The target was a DUF2325 domain-containing protein from Bacillota, possibly a single domain of it, and the binder was an antibody Fv. The site spanned a helical surface rich in basic and aliphatic residues, a neighbouring strand, and loop residues that included both ends of the chain.

Target sequence: MKQAIIYARGRKRGRLQEQIAICKLFAKCNGYRAVRVVCQTGSFPAIRKLACHSAENIIVASPSVLGSPAHFLARRTKFNLMGKRVLIATKEEVR

Starting design: VH: QVQLKQSGAELMKPGASVKISCKATGYTFTRYLMEWVKQRPGHGLEWIGEINPKNGDTNYNEKFKGKATLTADTSSNTAYMQLSSLTSEDSAVYYCARENRVFKRGRYHFIMDFWGQGTSVTVSS VL: DIQLTQSPASLSASVGETVTITCRASGNIEGMLAWYQQKQGKSPQLLVYNANILEDGVPSRFSGSGSGTQYSLKINSLQPEDFGNYYCQHDIESPYTFGGGTKLELK

This is the structural model for those sequences.
Amino acid sequence: MKQAIIYARGRKRGRLQEQIAICKLFAKCNGYRAVRVVCQTGSFPAIRKLACHSAENIIVASPSVLGSPAHFLARRTKFNLMGKRVLIATKEEVR
Amino acid sequence: QVQLKQSGAELMKPGASVKISCKATGYTFTRYLMEWVKQRPGHGLEWIGEINPKNGDTNYNEKFKGKATLTADTSSNTAYMQLSSLTSEDSAVYYCARENRVFKRGRYHFIMDFWGQGTSVTVSS
Amino acid sequence: DIQLTQSPASLSASVGETVTITCRASGNIEGMLAWYQQKQGKSPQLLVYNANILEDGVPSRFSGSGSGTQYSLKINSLQPEDFGNYYCQHDIESPYTFGGGTKLELK
Repeated sequence: MKQAIIYARGRKRGRLQEQIAICKLFAKCNGYRAVRVVCQTGSFPAIRKLACHSAENIIVASPSVLGSPAHFLARRTKFNLMGKRVLIATKEEVR
Repeated sequence: QVQLKQSGAELMKPGASVKISCKATGYTFTRYLMEWVKQRPGHGLEWIGEINPKNGDTNYNEKFKGKATLTADTSSNTAYMQLSSLTSEDSAVYYCARENRVFKRGRYHFIMDFWGQGTSVTVSS
Repeated sequence: DIQLTQSPASLSASVGETVTITCRASGNIEGMLAWYQQKQGKSPQLLVYNANILEDGVPSRFSGSGSGTQYSLKINSLQPEDFGNYYCQHDIESPYTFGGGTKLELK
């Protein structure tokens, strides 16, 4: 089973829990093992922390977790160059 | 009514292998993950791993990789756990439990809502 | 791996007393904690999930609370059927470990 980090970022704790739940559902439905969950309530994404982890996959609830559209594309490109895949959790059909 | 019926107690010799069964009734077997839990006296509960019966995908606690092998047979609605190379450390009660998804307070929660009765494995010295 | 430390390991109490059991996580689990009760010779039974949501059919004298790394289960006005073992478990990330347990005994 492929290893993944779940990354959640937001200003409110309830919003972090919602992101984690969506990403966990995506991981369970798509054959990923969530081996680390990183939560942040600050303005800047914890990019270095994610990049240094051995897991090859990073799951986020939406692109905006990694910033503006331009920042998301730049950060995804940087992760791809480091051999990491950024996955956007989509609404999964139950069953 | 959801039920998980496990196979009976096993008395095993060191070095042997044992296969524990967990038969599911009262629900659609392939729609729920099956969890496995170990309980030794004095050591509490340990999560072993889980299996998706629909496709056979497994997720193991690293502590149990190489020791436990999880499988599922959708034709008989039965999950299995095989324990290999038995030692006295493997003497325990083993449980299967269904993982359900419940929606409450605007999000999904994952709970182990129904448990089997447990299977006692004793490894003689 | 996230470790859960329960305290106390054992507790003696009388019927009618109120007790609190704690569970400390080695890392933030964002409220993704469940409590189970196991009576002697029986399978575990879910009491609480997501730190503070009572499973259907669980008496309201049970309540869960906590956030971050610190969580508690409170049992108001203990009844004879409440004695047994209690375990916390997190499900934020794999492996989904349990706490070491708390044995609640009649004094």

All structures and outcomes described here came from computational prediction, and none from experiment. Binder residues carry the prefix H: (heavy chain) or L: (light chain), target residues carry none, and numbering is sequential along each chain.

In the starting model, the heavy chain lay mainly against Leu25 and Lys28, while the light chain reached from Arg13, Ile20 and Lys24 to the strand around Val37. Each trial applied a mutation to the current lead, initially the starting design, and was compared with it.

## Trial 1, CDR-H3

H:Glu99, which formed a salt bridge with Lys28, was mutated to Tyr. The variant was a much poorer predicted binder, and its complex could not be modelled with confidence. Removing the negative charge and adding a bulky ring probably disrupted the pairing with the lysine.

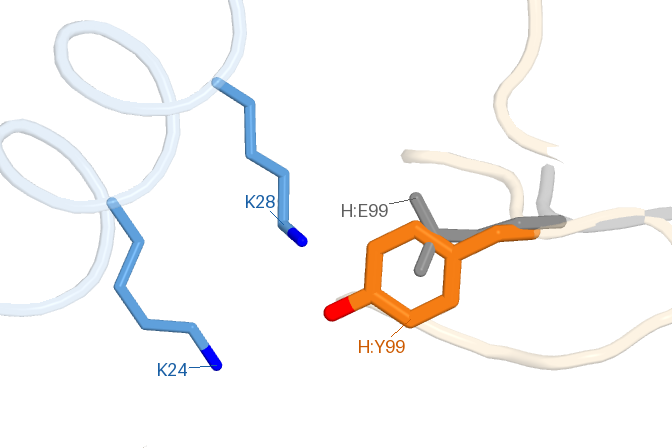
H:Glu99 to Tyr beside Lys24 and Lys28, with the old side chain in gray, the new one in orange and target residues in blue. Dashes in these pictures mark polar contacts in a single prediction; the text follows the consensus of the predictions, so the two can differ.

## Trial 2, CDR-H3

The same partner of Lys28 was changed from H:Glu99 to Asn. Predicted affinity was far lower, with no reliable binding arrangement. Asparagine is compact and polar but neutral, so bulk alone could not explain both losses, and the missing charge was the likelier common cause.

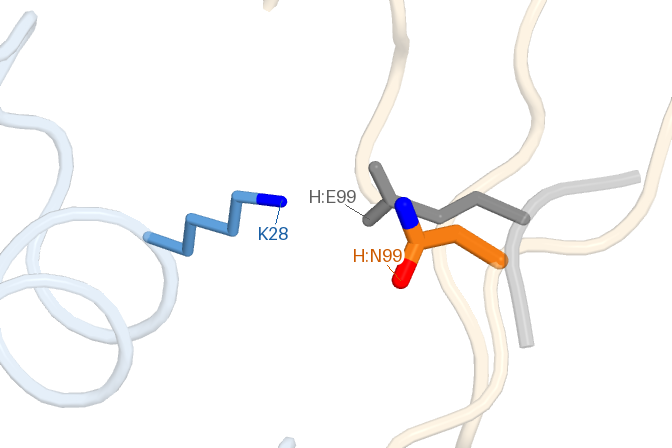
H:Glu99 to Asn beside Lys28.

## Trial 3, CDR-L3

The mutation L:Ile92 to Leu altered a side chain resting against Val37. It gave a better predicted binder, which became the current lead. Leucine kept the Val37 contact and also reached Ile20, while H:Arg101 no longer sat close to the like-charged Arg95. Branching farther from the backbone may have fitted the hydrophobic surface between helix and strand more closely.

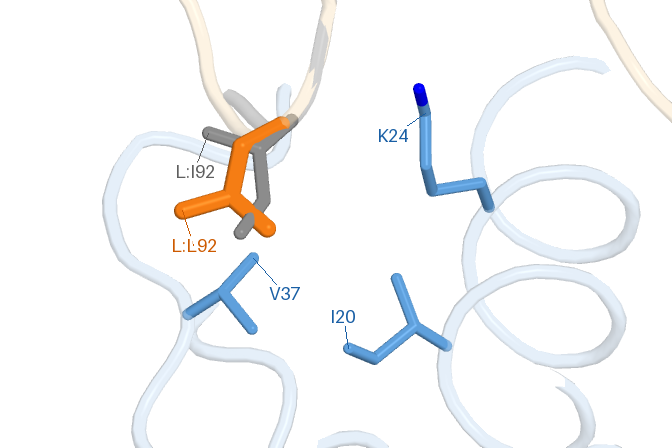
L:Ile92 to Leu among Ile20, Lys24 and Val37.

## Trial 4, CDR-L1

L:Met32 lay against Ile20 and was mutated to Asp. Predicted affinity fell sharply, and the placement of the antibody became uncertain. Although the target was basic overall, this spot was nonpolar, and a short carboxylate would probably lose hydration there without replacing the packing of methionine.

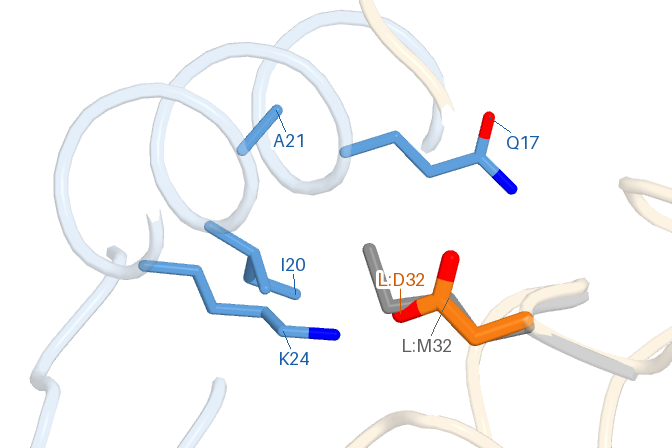
L:Met32 to Asp, overlaid on the earlier design's pose, near Gln17, Ile20, Ala21 and Lys24.

## Trial 5, CDR-L3

L:Ser94 to Lys changed a residue that touched Arg33 and shared a backbone hydrogen bond with Ala34. The result was a far poorer predicted binder with no dependable model of the complex. A long, positive side chain next to Arg33 plausibly brought both crowding and repulsion.

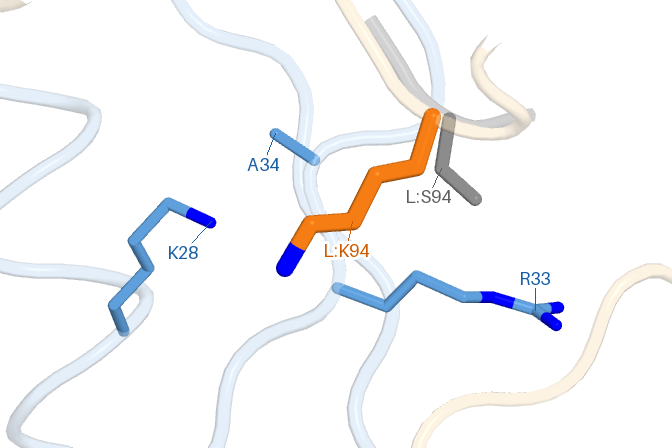
L:Ser94 to Lys, overlaid on the earlier design's pose, near Lys28, Arg33 and Ala34.

## Trial 6, CDR-H3

H:Tyr108, in contact with Leu25, was mutated to Thr. Predicted affinity was essentially unchanged, and the current lead was retained. Threonine touched Val94 instead of Leu25, suggesting that the aromatic ring was dispensable when a smaller neutral residue could find other nonpolar contact.

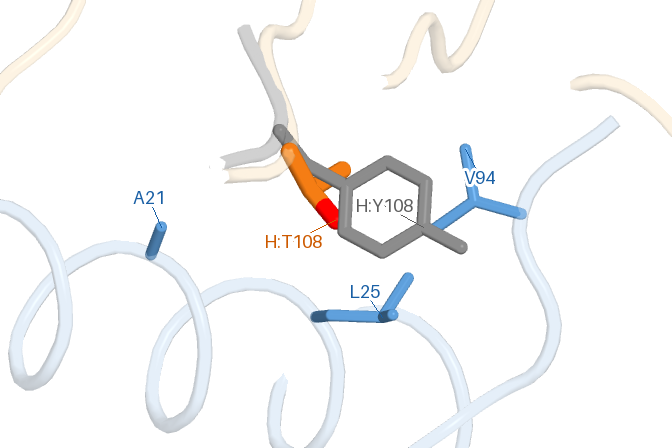
H:Tyr108 to Thr near Ala21, Leu25 and Val94.

## Trial 7, CDR-L3

L:Leu92 to Tyr replaced the side chain lying across Ile20 and Val37. This design was a much poorer predicted binder and yielded no trustworthy pose. The space that accommodated isoleucine or leucine may have been too confined for a rigid ring with a polar tip.

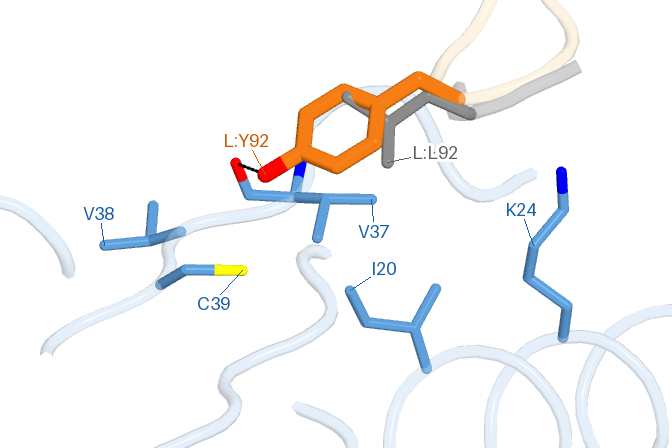
L:Leu92 to Tyr among Ile20, Lys24, Val37, Val38 and Cys39.

## Trial 8, CDR-H3

H:Arg101, which leaned on Leu25, was mutated to Tyr. Predicted affinity was lower. Tyrosine contacted both Leu25 and Val94, but L:Leu92 lost touch with Ile20. The ring may have shifted the antibody at the expense of light-chain packing, although the contacts did not establish a cause.

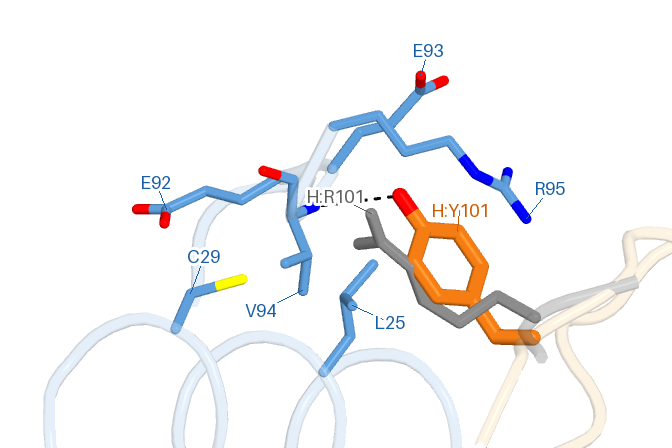
H:Arg101 to Tyr near Leu25, Cys29, Val94 and Arg95.

## Trial 9, CDR-H3

H:Glu99 to Asp shortened the acid paired with Lys28. The variant was a poorer predicted binder, though by less than the Tyr and Asn variants. The salt bridge survived, while the contact between L:Leu92 and Ile20 disappeared. Together, these substitutions suggested that charge mattered most and that the reach of glutamate helped the rest of the interface stay seated.

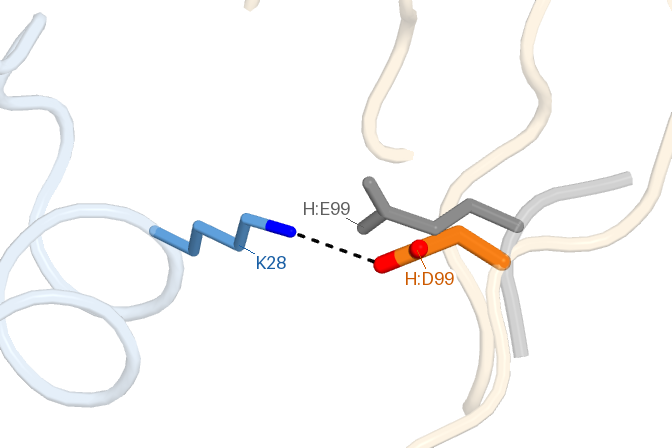
H:Glu99 to Asp beside Lys28.

## Trial 10, CDR-H3

H:Phe110 covered Lys24, Leu25 and Lys28 and was mutated to Ile. A large drop in predicted affinity followed. Isoleucine still met the lysines but missed Leu25. Elsewhere, H:Arg107 lost its packing on Gln17, H:Glu99 gained packing on Lys28, and H:Arg101 again approached Arg95. The broad ring probably spanned this face of the helix in a way that a smaller, branched side chain could not.

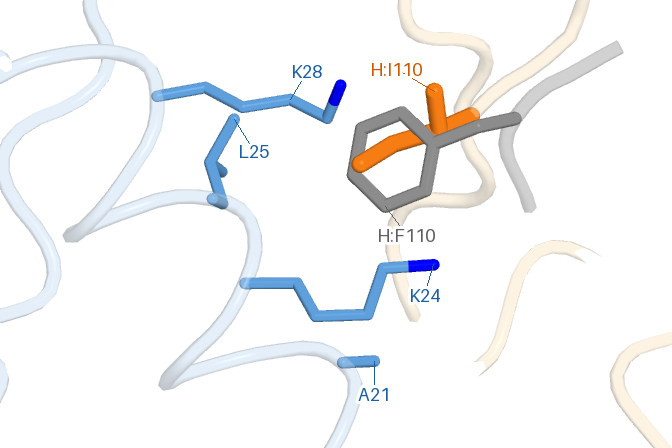
H:Phe110 to Ile against Ala21, Lys24, Leu25 and Lys28.

## Trial 11, CDR-L3

L:Ser94, next to Arg33 and backbone-bonded to Ala34, was mutated to Asp. The mutation produced a poorer predicted binder. Aspartate preserved both interactions and added a salt bridge with Arg33, so the contacts did not explain the decline. Since lysine had also lowered predicted affinity, a small neutral residue seemed best suited to this position.

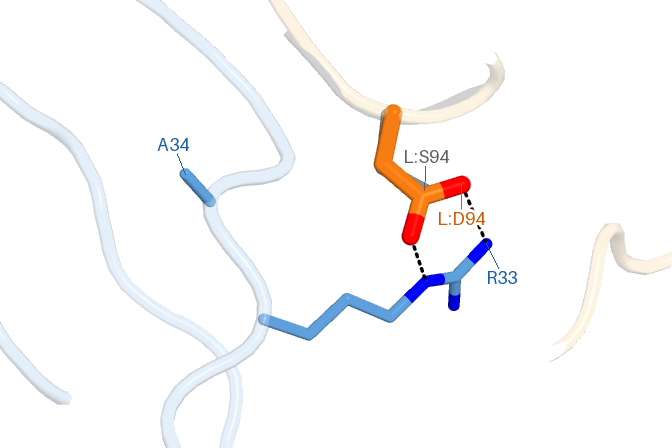
L:Ser94 to Asp beside Arg33 and Ala34.

## Trial 12, CDR-H1

H:Leu33 to Ile altered a residue that only grazed Lys28. The variant and the current lead were comparable predicted binders, so the mutation was not kept. Isoleucine made fuller contact with Lys28, but an isomer of the same size apparently added too little to matter.

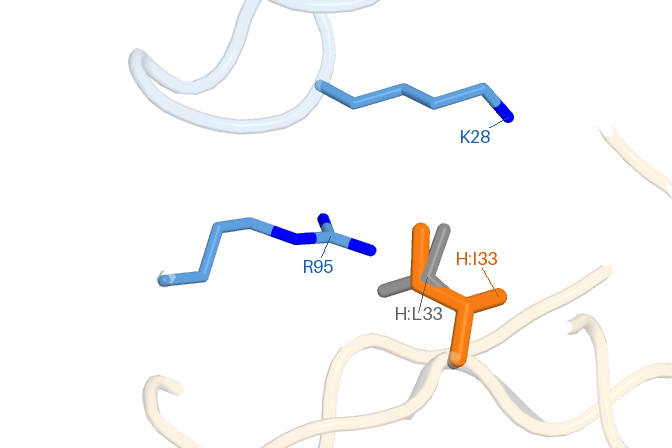
H:Leu33 to Ile with Lys28 and Arg95.

## Trial 13, CDR-L3

L:Asp91 held Lys24 through a salt bridge and a backbone hydrogen bond, and was mutated to Met. Predicted affinity was much lower, and the modelled complex was unreliable. Methionine could not offset the charge of the lysine, which suggested that Lys24, like Lys28, needed an acidic partner.

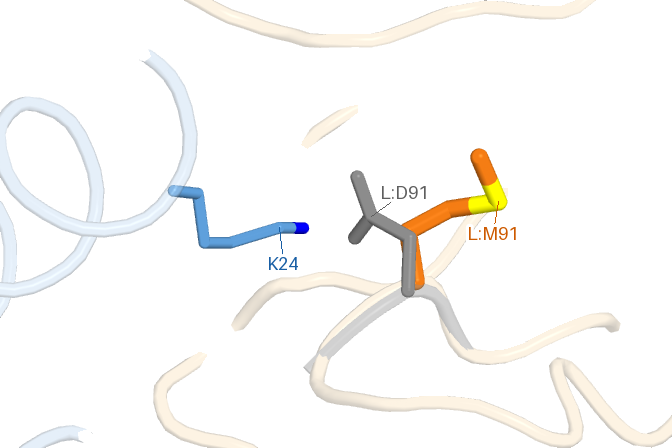
L:Asp91 to Met, overlaid on the earlier design's pose, beside Lys24.

## Trial 14, CDR-H3

H:Tyr108 to Lys replaced the ring resting on Leu25. The design was a far poorer predicted binder, with no well-defined placement on the target. Because threonine had been tolerated, loss of the ring was an unlikely explanation. A positive charge probably sat badly on a nonpolar patch of an already basic protein.

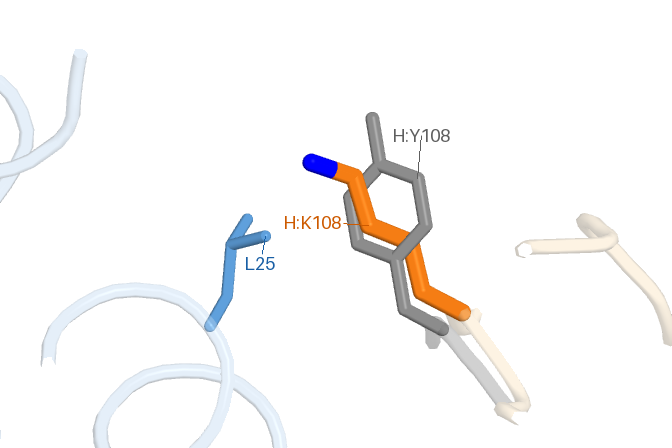
H:Tyr108 to Lys, overlaid on the earlier design's pose, beside Leu25.

## Trial 15, CDR-H1

H:Leu33, still only in glancing contact with Lys28, was mutated to Trp. Predicted affinity was higher, and this variant became the current lead, carrying L:Leu92 with it. The indole lay against both Lys28 and Met1. Its larger surface probably filled space that neither leucine nor isoleucine could reach.

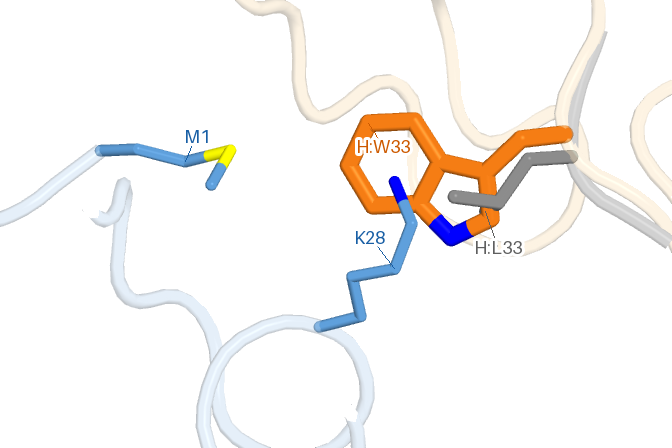
H:Leu33 to Trp beside Met1 and Lys28.

## Trial 16, CDR-H1

H:Arg31 to Glu reversed the charge of a residue that brushed Arg95. The variant was a much poorer predicted binder. Glutamate formed no persistent contact with the target, so no salt bridge with Arg95 emerged. The contacts offered little explanation for a loss of this size.

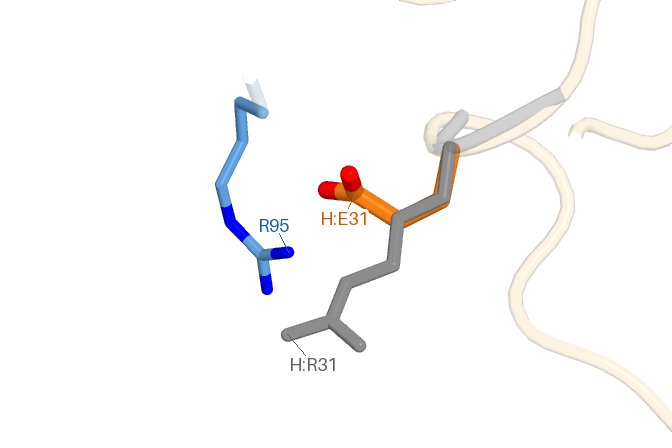
H:Arg31 to Glu near Arg95.

## Trial 17, CDR-L3

L:Leu92, which touched Val37 in the current lead, was mutated to Pro. Predicted affinity dropped steeply, and no convincing pose was obtained. Proline has less reach and restricts the backbone, so it may have distorted a loop whose neighbouring residues hydrogen-bonded to Lys24, Ala34 and Val37.

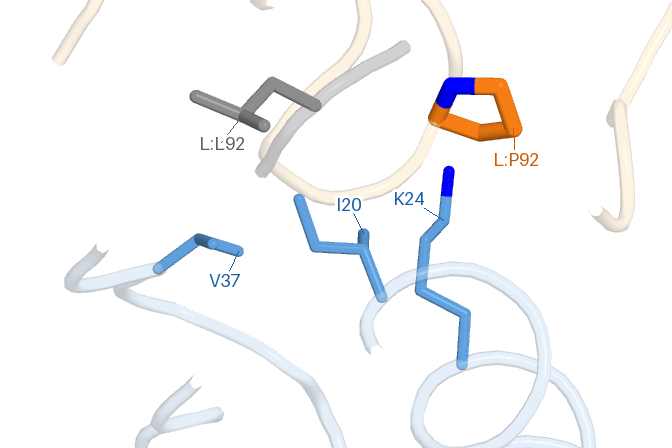
L:Leu92 to Pro, overlaid on the earlier design's pose, among Ile20, Lys24 and Val37.

## Trial 18, CDR-L1

L:Met32 to Phe changed the side chain lying on Ile20. The variant was a better predicted binder and became the current lead. Phenylalanine contacted Gln17, Ile20 and Lys24, and H:Arg107 gained contact with Ala21. In contrast to aspartate, the ring probably offered a broad nonpolar face to successive turns of the helix.

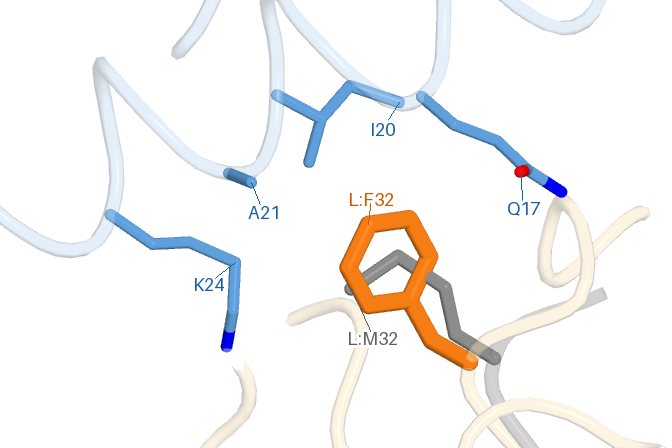
L:Met32 to Phe against Gln17, Ile20, Ala21 and Lys24.

## Final design and target preferences

The best design combined L:Ile92 to Leu, H:Leu33 to Trp and L:Met32 to Phe. Its predicted affinity was far higher than that of the starting design, and its interface was modelled with confidence.

Final design: VH: QVQLKQSGAELMKPGASVKISCKATGYTFTRYWMEWVKQRPGHGLEWIGEINPKNGDTNYNEKFKGKATLTADTSSNTAYMQLSSLTSEDSAVYYCARENRVFKRGRYHFIMDFWGQGTSVTVSS VL: DIQLTQSPASLSASVGETVTITCRASGNIEGFLAWYQQKQGKSPQLLVYNANILEDGVPSRFSGSGSGTQYSLKINSLQPEDFGNYYCQHDLESPYTFGGGTKLELK

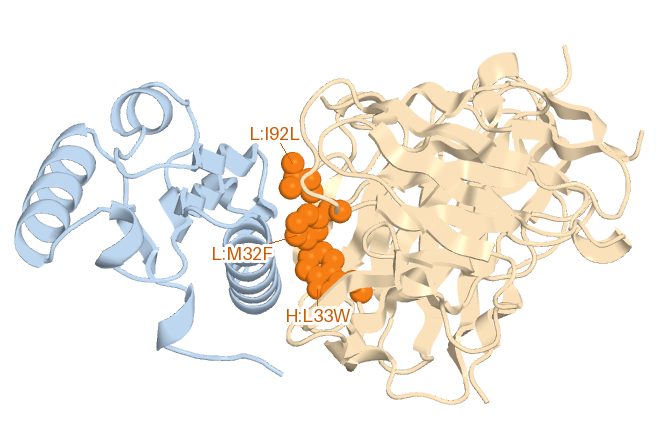
The final complex, with the target in pale blue, the binder in pale orange and the side chains that differ from the start as orange spheres.

The predictions favored acidic partners for the central lysines: L:Asp91 for Lys24, and H:Glu99, in preference to aspartate, for Lys28. The salt bridges from H:Glu50 to Lys28 and from L:Glu30 to Arg13 persisted but were not tested. Around these charges, the models favored broad aromatic surfaces, with H:Phe110 across Lys24, Leu25 and Lys28, H:Trp33 against Met1 and Lys28, and L:Phe32 over Gln17, Ile20 and Lys24. Along the strand, they preferred leucine at L:92, between Ile20 and Val37, and a small neutral serine at L:94. H:108 accepted either tyrosine or threonine.

The predictions disfavored removing the acids at H:99 and L:91, replacing the ring at H:110 with isoleucine, placing tyrosine or proline at L:92, and adding lysine at L:94 or H:108. Extra contact was not sufficient, as tyrosine at H:101 showed, and neither was extra negative charge. Despite the basic surface of the target, new acids at L:32, L:94 and H:31 all lowered predicted affinity, whereas the gains came from better-fitting hydrophobic side chains around the existing salt bridges.